The target is a bacterial GntR family transcriptional regulator.

Target sequence: MLLNISHVDGVPIYFQIAREIKHSIAVGSLRPGEQLPSVREIAAQITVNPNTVAKAYRELEAEGIVETRRGTGTFVSEQRVAISREERAQMVGKLIDRALDEANHLRMDKSELKRLFLERIRAFKRESEENREAGK

Starting minibinder sequence: DDFIFDRRDMMRFFDALFDLYERAIRRSRGNAARVRRAFGAIFQALDAAMDGRERVSARELRRVLRRLARRGLREYARDAERILDRFARR

A model of the two together, with the target as the first chain:
Amino acid sequence: MLLNISHVDGVPIYFQIAREIKHSIAVGSLRPGEQLPSVREIAAQITVNPNTVAKAYRELEAEGIVETRRGTGTFVSEQRVAISREERAQMVGKLIDRALDEANHLRMDKSELKRLFLERIRAFKRESEENREAGK
Amino acid sequence: DDFIFDRRDMMRFFDALFDLYERAIRRSRGNAARVRRAFGAIFQALDAAMDGRERVSARELRRVLRRLARRGLREYARDAERILDRFARR
Repeated sequence: MLLNISHVDGVPIYFQIAREIKHSIAVGSLRPGEQLPSVREIAAQITVNPNTVAKAYRELEAEGIVETRRGTGTFVSEQRVAISREERAQMVGKLIDRALDEANHLRMDKSELKRLFLERIRAFKRESEENREAGK
Repeated sequence: DDFIFDRRDMMRFFDALFDLYERAIRRSRGNAARVRRAFGAIFQALDAAMDGRERVSARELRRVLRRLARRGLREYARDAERILDRFARR
């Protein structure tokens, strides 16, 4: 598991660990039901106190992202949590903001950007229509 | 009305704040060290306000941010307060 942790910026390490794990789940690198590395394995990999990793795992468990199975380990939750319309918009909105920041760095004008987004939305809609037609 | 943040709310607030932080770093044009120190102080103060607790009010978190703004972190503390207020309106 790749964990990008900064020791110099004052952002709590446990939060950074939790955020990196949530990112791995979001991009499909960790799948529902998959076992996470042990607290000690992560602590050794990124050279932090095991208690810091344990705190990150506790926060993920409180969020329902992972679950601990006594005597076995910690696993990505298999239960699909109902996500509100607003939560879905926030998750997707974060990715859009990153794309817009990059577009600004590349000095893309608004009409160029609008055309790009519309093109991407059309591709998304075609896949949804194919799935609906397959129906089953 | 005074919105109450549980631990899940705090982690989501921290996620939004971290996104703001990443954007500020990308736009810093040589001021990255200043941005890191400011957000580090903000994160640590907010984390300390939640430390050992299951719940914290938006009012308490806002008080923390306003204290930091008075101590010379006004620009970034105000941005963090805007994010906090978006959560509190839900």

Every structure and binding outcome here was computed, and none was measured.

The first step edited the starting binder, the initial reference, with F18→V, E22→K and R90→I. F18 had packed against target V11, F15 and R19, E22 had formed a salt bridge with target R19, and R90 had grazed target E86. With these edits, predicted affinity fell. Valine kept the same partners, but lysine put a positive charge beside target R19, probably turning attraction into repulsion. The edits were discarded.

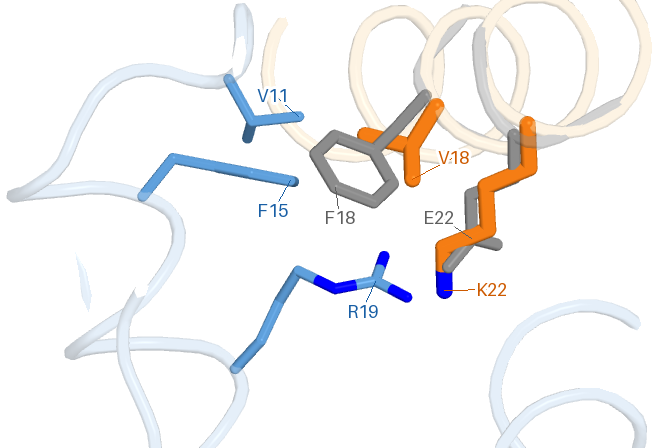
F18→V and E22→K near target V11, F15 and R19, with old side chains gray, new ones orange and target residues blue. Each close-up shows one of several predicted models, with close polar atoms joined by dashes; some don't hold up in repeat predictions, and the text doesn't count them.

Next came R8→V, F14→M and Y21→R, all in the binder's first helix. R8 had rested on target E63, F14 on target F15, and Y21 had hydrogen-bonded to target D9. It seemed that these edits left predicted affinity higher, and this design became the reference. Valine added contact with target A62, flexible methionine reached target P12, and arginine formed a salt bridge with target D9. Any of these could have helped, offsetting the loss of binder E22's salt bridge.

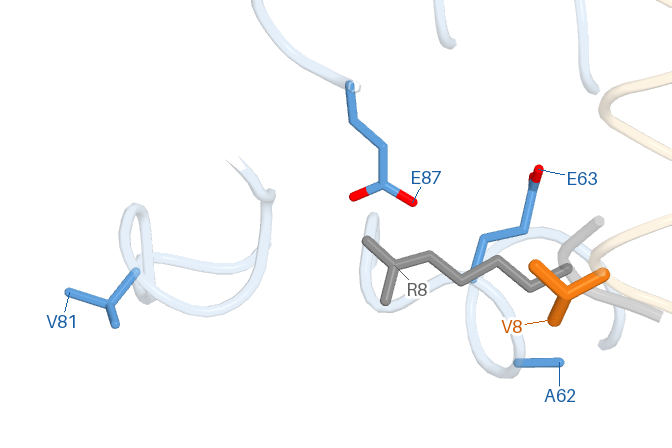
R8→V with target A62, E63, V81 and E87.

R23→K, R26→L and G40→N changed lightly engaged positions: R23 had brushed target D97 and D101, R26 target D101, and G40 target D9 and G10. In their presence, modelled binding appeared diminished. Lysine lost contact, leucine packed on target D101, and asparagine hydrogen-bonded to the backbone of target D9 and packed on target G10. These contacts did not explain the decline.

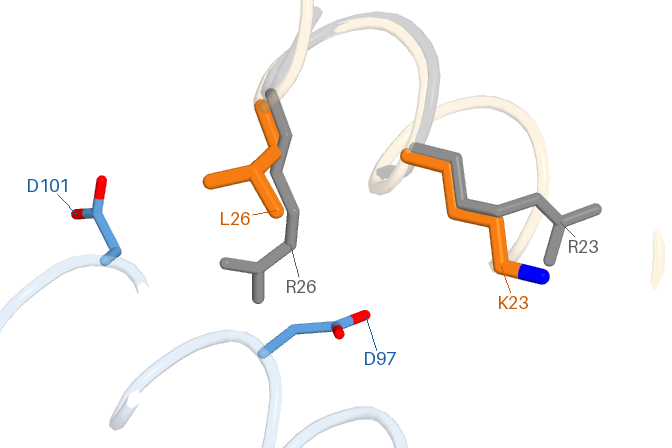
R26→L and R23→K near target D97 and D101.

The following step combined D15→P, D19→A and R36→G. Both aspartates had formed salt bridges with target R19, and R36 had lain against target D9. The variant was expected to bind far less tightly than the reference. It could not be placed reliably on the target. Removing both acids probably cost their charge pairing, while proline and glycine may have destabilized the binder's helices.

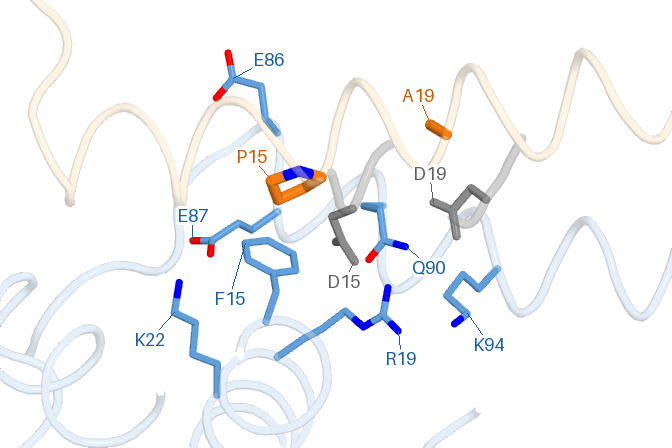
D15→P and D19→A with target F15, R19, K22 and K94.

F18→L, F43→I and R90→F were tried together. F18 had covered target V11, F15 and R19, F43 had touched target V11 and P12, and R90 had no stable partner. The predicted change in binding was a decrease. Leucine kept its partners, isoleucine lost target V11, and position 90 stayed unengaged. Binder M14 and D15 also lost packing, suggesting a looser fit around the hydrophobic patch.

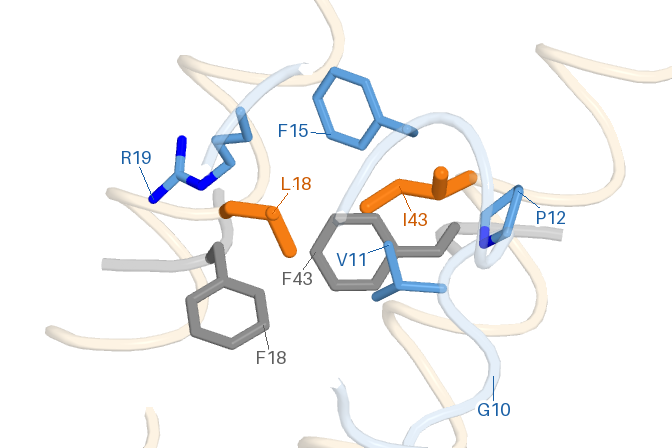
F18→L and F43→I with target V11, P12, F15 and R19.

Another step made R7→K, M14→P and R23→K. R7 had paired with target E59, M14 had packed on target P12 and F15, and R23 had skimmed target D97 and D101. Put simply, the binder was predicted to stick far less tightly. No dependable bound arrangement emerged. The lysines preserved charge, so the likeliest cause was proline, which cannot donate the backbone hydrogen bond a helix needs.

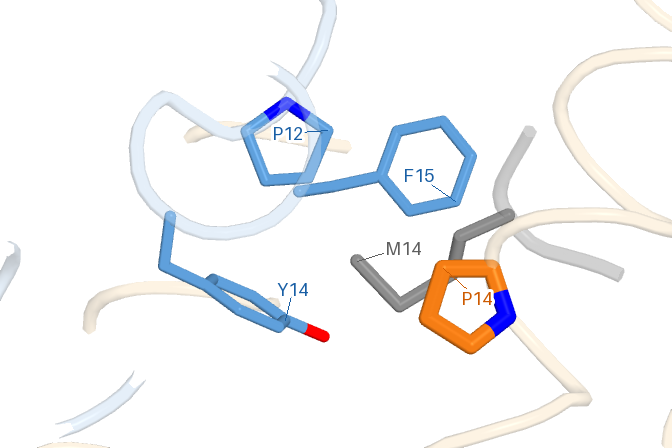
M14→P with target P12, Y14 and F15.

D15→W and G40→Y introduced aromatic rings. D15 had touched target F15 and formed a salt bridge and backbone hydrogen bond with target R19, while G40 had grazed target D9 and G10. With these edits, computed affinity fell steeply. Tryptophan spread across target F15, R19, E86, E87 and Q90, and tyrosine met target G10. However, neither binder position 15 nor D19 now had a salt bridge to target R19, and extra packing apparently could not compensate.

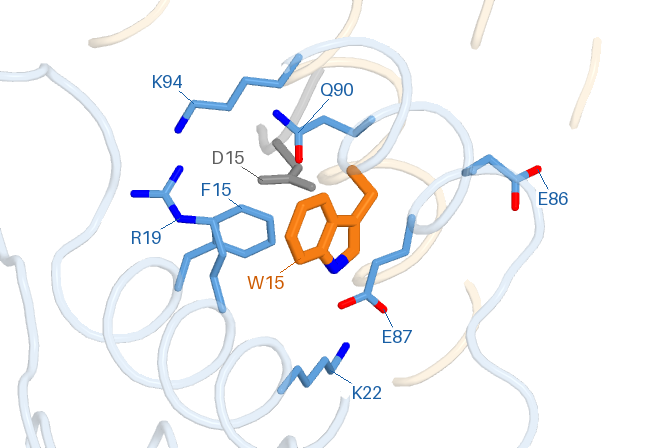
D15→W with target F15, R19, E86, E87 and Q90.

Then came V8→R, M14→Y and Q44→N. V8 had sat on target A62 and E63, M14 on target P12 and F15, and Q44 on target G10. These edits seemed to leave predicted affinity much lower. Arginine made only glancing contacts, tyrosine lost target P12, and the shorter asparagine hardly reached target G10. Packing thinned at each site, so no single cause stood out.

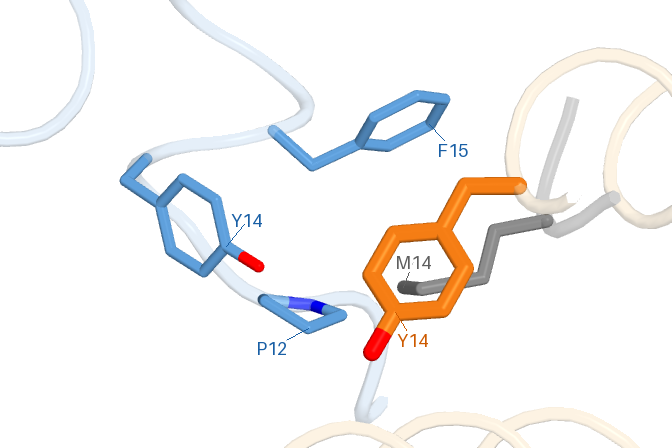
M14→Y with target P12, Y14 and F15.

The next step paired M11→Q with D19→E. M11 had packed on target F15 and E59, while D19 had paired with target R19 and touched target K94. In their presence, modelled binding appeared greatly diminished. Polar glutamine only brushed its neighbors, probably giving up useful hydrophobic packing. Glutamate kept the salt bridge, but its longer reach brought it near the like charge of target D97.

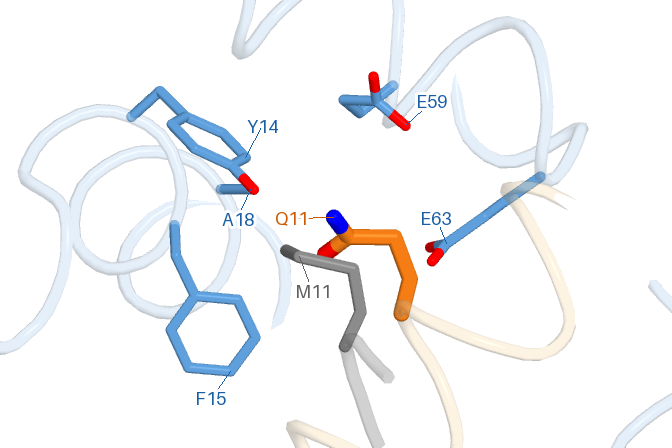
M11→Q with target Y14, F15, E59 and E63.

M14→L, D15→E and F18→L altered residues that had all touched target F15, with M14 also reaching target P12, D15 target R19, and F18 target V11 and R19. The variant was expected to bind less tightly than the reference. L14 lost target P12, and L18 lost target V11 and F15. Glutamate retained its salt bridge but approached target E87, while binder D19 lost its own bridge. Even conservative replacements seemed to disturb this closely fitted region.

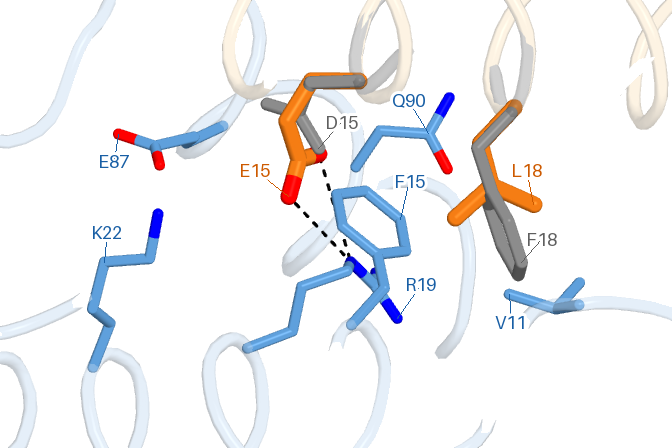
D15→E and F18→L near target V11, F15, R19 and E87.

M14→L and D15→W were then combined with R26→S. M14 had contacted target P12 and F15, D15 target F15 and R19, and R26, faintly, target D101. The predicted change in binding was a large decrease. Leucine again missed target P12, and serine remained peripheral. Tryptophan packed broadly and hydrogen-bonded to target E63, but could not form the salt bridge. Both designs carrying it fared poorly, suggesting that charge mattered more than bulk here.

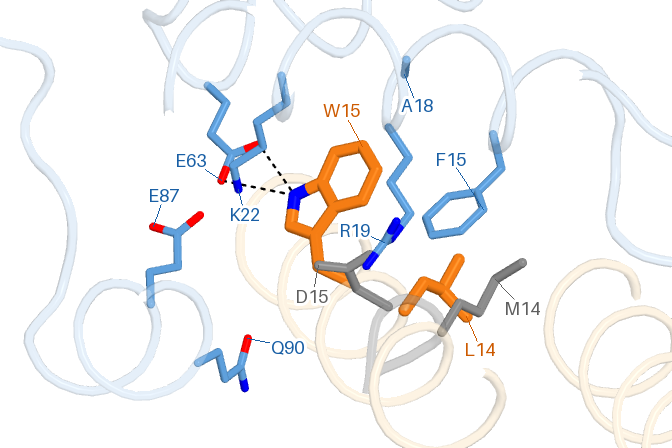
D15→W and M14→L with target F15, A18, R19, K22 and E63.

A further step made M14→Y, R23→K and F87→T. M14 had lain on target P12 and F15, R23 had brushed target D97 and D101, and F87 had no lasting contact. Put simply, the binder was predicted to stick about as before, and the reference was kept. Tyrosine touched only target F15, and the other new residues were unengaged. M14→Y and R23→K were therefore unlikely to explain the earlier declines by themselves.

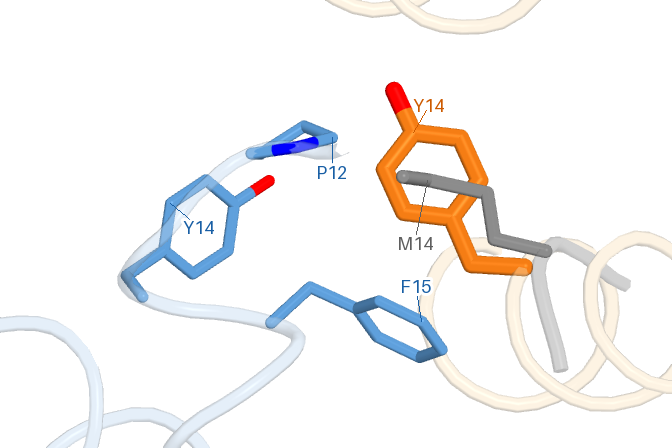
M14→Y beside target P12, Y14 and F15.

R26→H and F43→I followed. R26 had grazed target D101, and F43 had packed on target V11 and P12. With these edits, predicted affinity stayed about where it was, so neither was adopted. Histidine lost contact, while isoleucine kept both partners. A smaller hydrophobic residue thus seemed acceptable at 43, pointing toward F18→L in the earlier step that changed both phenylalanines.

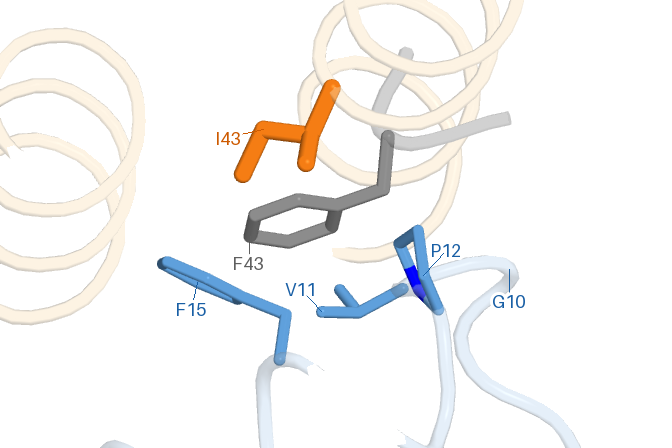
F43→I with target G10, V11, P12 and F15.

The next edits were V8→L, R21→Y and R26→I. V8 had touched target A62 and E63, R21 had paired with target D9, and R26 had skimmed target D101. They seemed to leave computed affinity lower. Leucine lost target A62, isoleucine made only faint contacts, and tyrosine replaced the salt bridge with a hydrogen bond. Although binder E22 gained salt bridges, the result was consistent with target D9 favoring a positive partner.

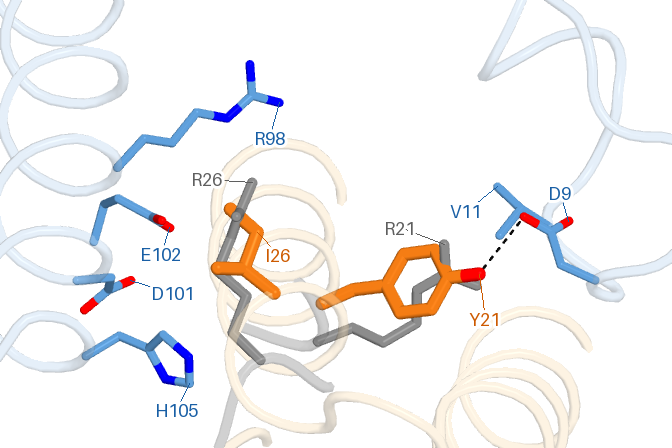
R26→I and R21→Y with target D9, R98, D101 and E102.

V8→R, R36→K and F43→L came next. V8 had rested on target A62 and E63, R36 on target D9, and F43 on target V11 and P12. In their presence, modelled binding appeared essentially unaffected, and the reference stood. Arginine hydrogen-bonded to the backbone of target A82, lysine stayed on target D9, and leucine held only target V11. With V8→R and M14→Y each tolerated in another setting, their earlier large loss more likely reflected Q44→N or the combination.

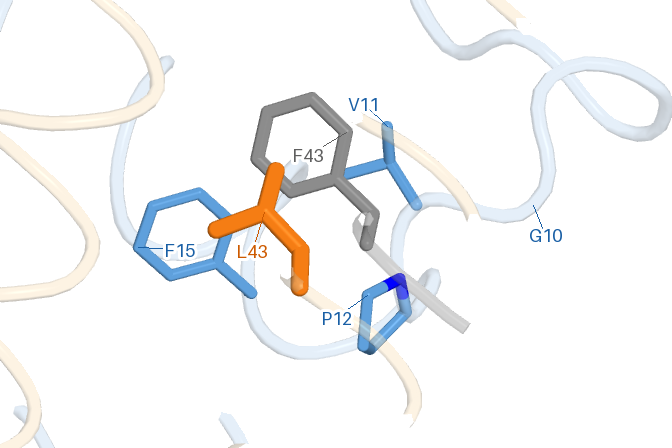
F43→L with target G10, V11, P12 and F15.

R36→K was also tried with A88→E. R36 had packed against target D9, whereas A88, in the binder's fourth helix, had no stable partner. This variant was expected to bind more tightly, and it became the reference. Lysine kept the same contact, glutamate made none, and binder F43 newly reached target F15. That packing may have helped, but the contacts did not reveal which edit was responsible.

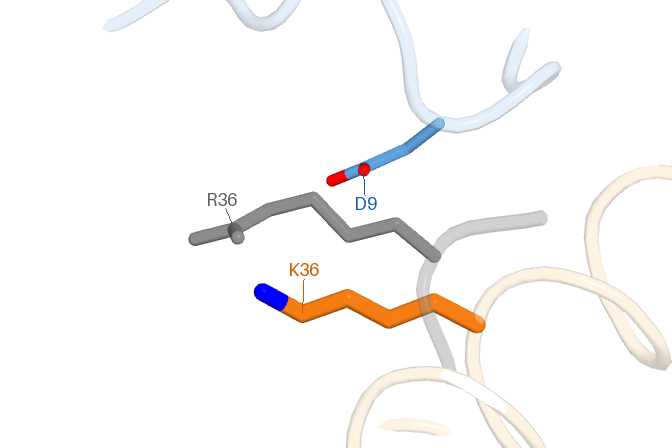
R36→K with target D9.

S28→A, R67→E and L84→V changed binder residues with no persistent target contact. The predicted change in binding was negligible, and the reference was retained. The replacements also stayed off the target, which probably explained why even a charge reversal mattered little.

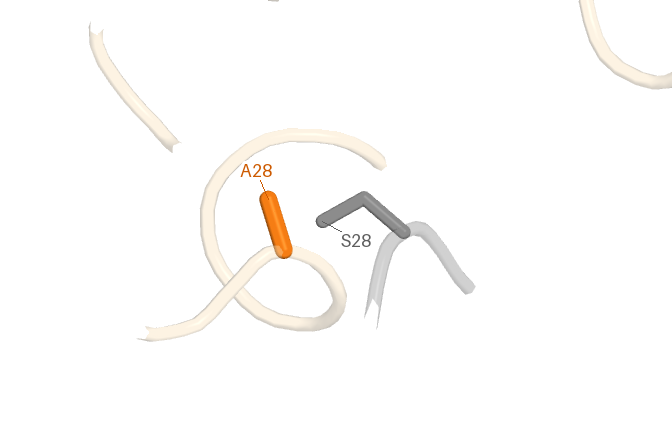
S28→A, with no target residue close enough to draw.

N31→R and L61→V altered a binder loop and its third helix, where neither residue had steadily touched the target. Put simply, predicted binding was much as before, and the edits were dropped. Neither new side chain engaged the target, so the interface presumably gained nothing.

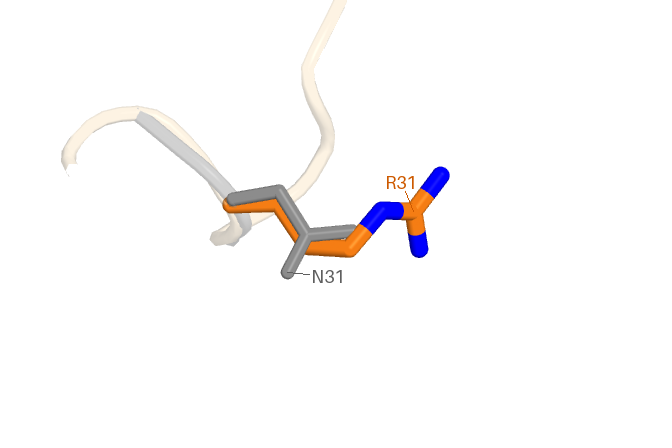
N31→R, with no target residue near enough to show.

The best design carried R8→V, F14→M, Y21→R, R36→K and A88→E. It was predicted to bind more tightly than the start, with a confidently modelled interface.

Final sequence: DDFIFDRVDMMRFMDALFDLRERAIRRSRGNAARVKRAFGAIFQALDAAMDGRERVSARELRRVLRRLARRGLREYARDAERILDRFERR

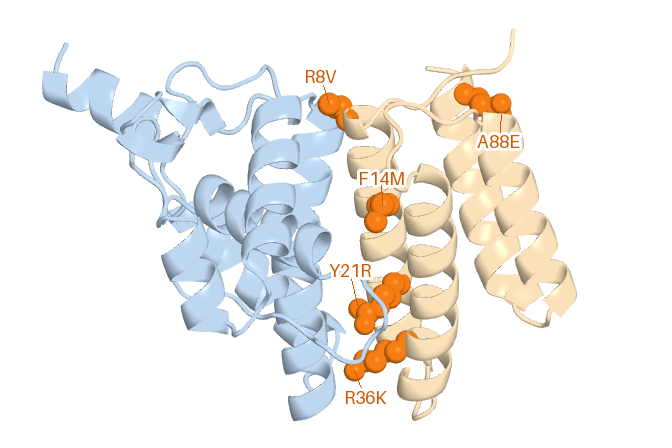
The whole final complex, with the target pale blue, the binder pale orange and side chains differing from the start as orange spheres.

For this target, the predictions favor hydrophobic cover over its V11, P12 and F15, supplied by binder M11, M14, F18 and F43. Methionine at 11 and phenylalanine at 18 look worth preserving, whereas 14 tolerated tyrosine and 43 accepted isoleucine or leucine. Beside this patch, they favor short acidic side chains at binder 15 and 19, facing target R19, K22 and K94.

Around the edges, the favored design placed binder R21 and K36 by target D9, R7 by target E59, and R12 by target E87. Binder V8 and Q44 packed on target A62 and G10 respectively, and binder D47 hydrogen-bonded to target Y14. Binder R26 paired with target D97 and D101, although it had earlier seemed replaceable.

Since edits came in groups, these preferences remain inferences. The predictions argue against proline in the first helix, tryptophan at 15, a polar residue at 11, and positive charge beside target R19. They favor preserving charge pairing and close hydrophobic fit over simply adding bulk.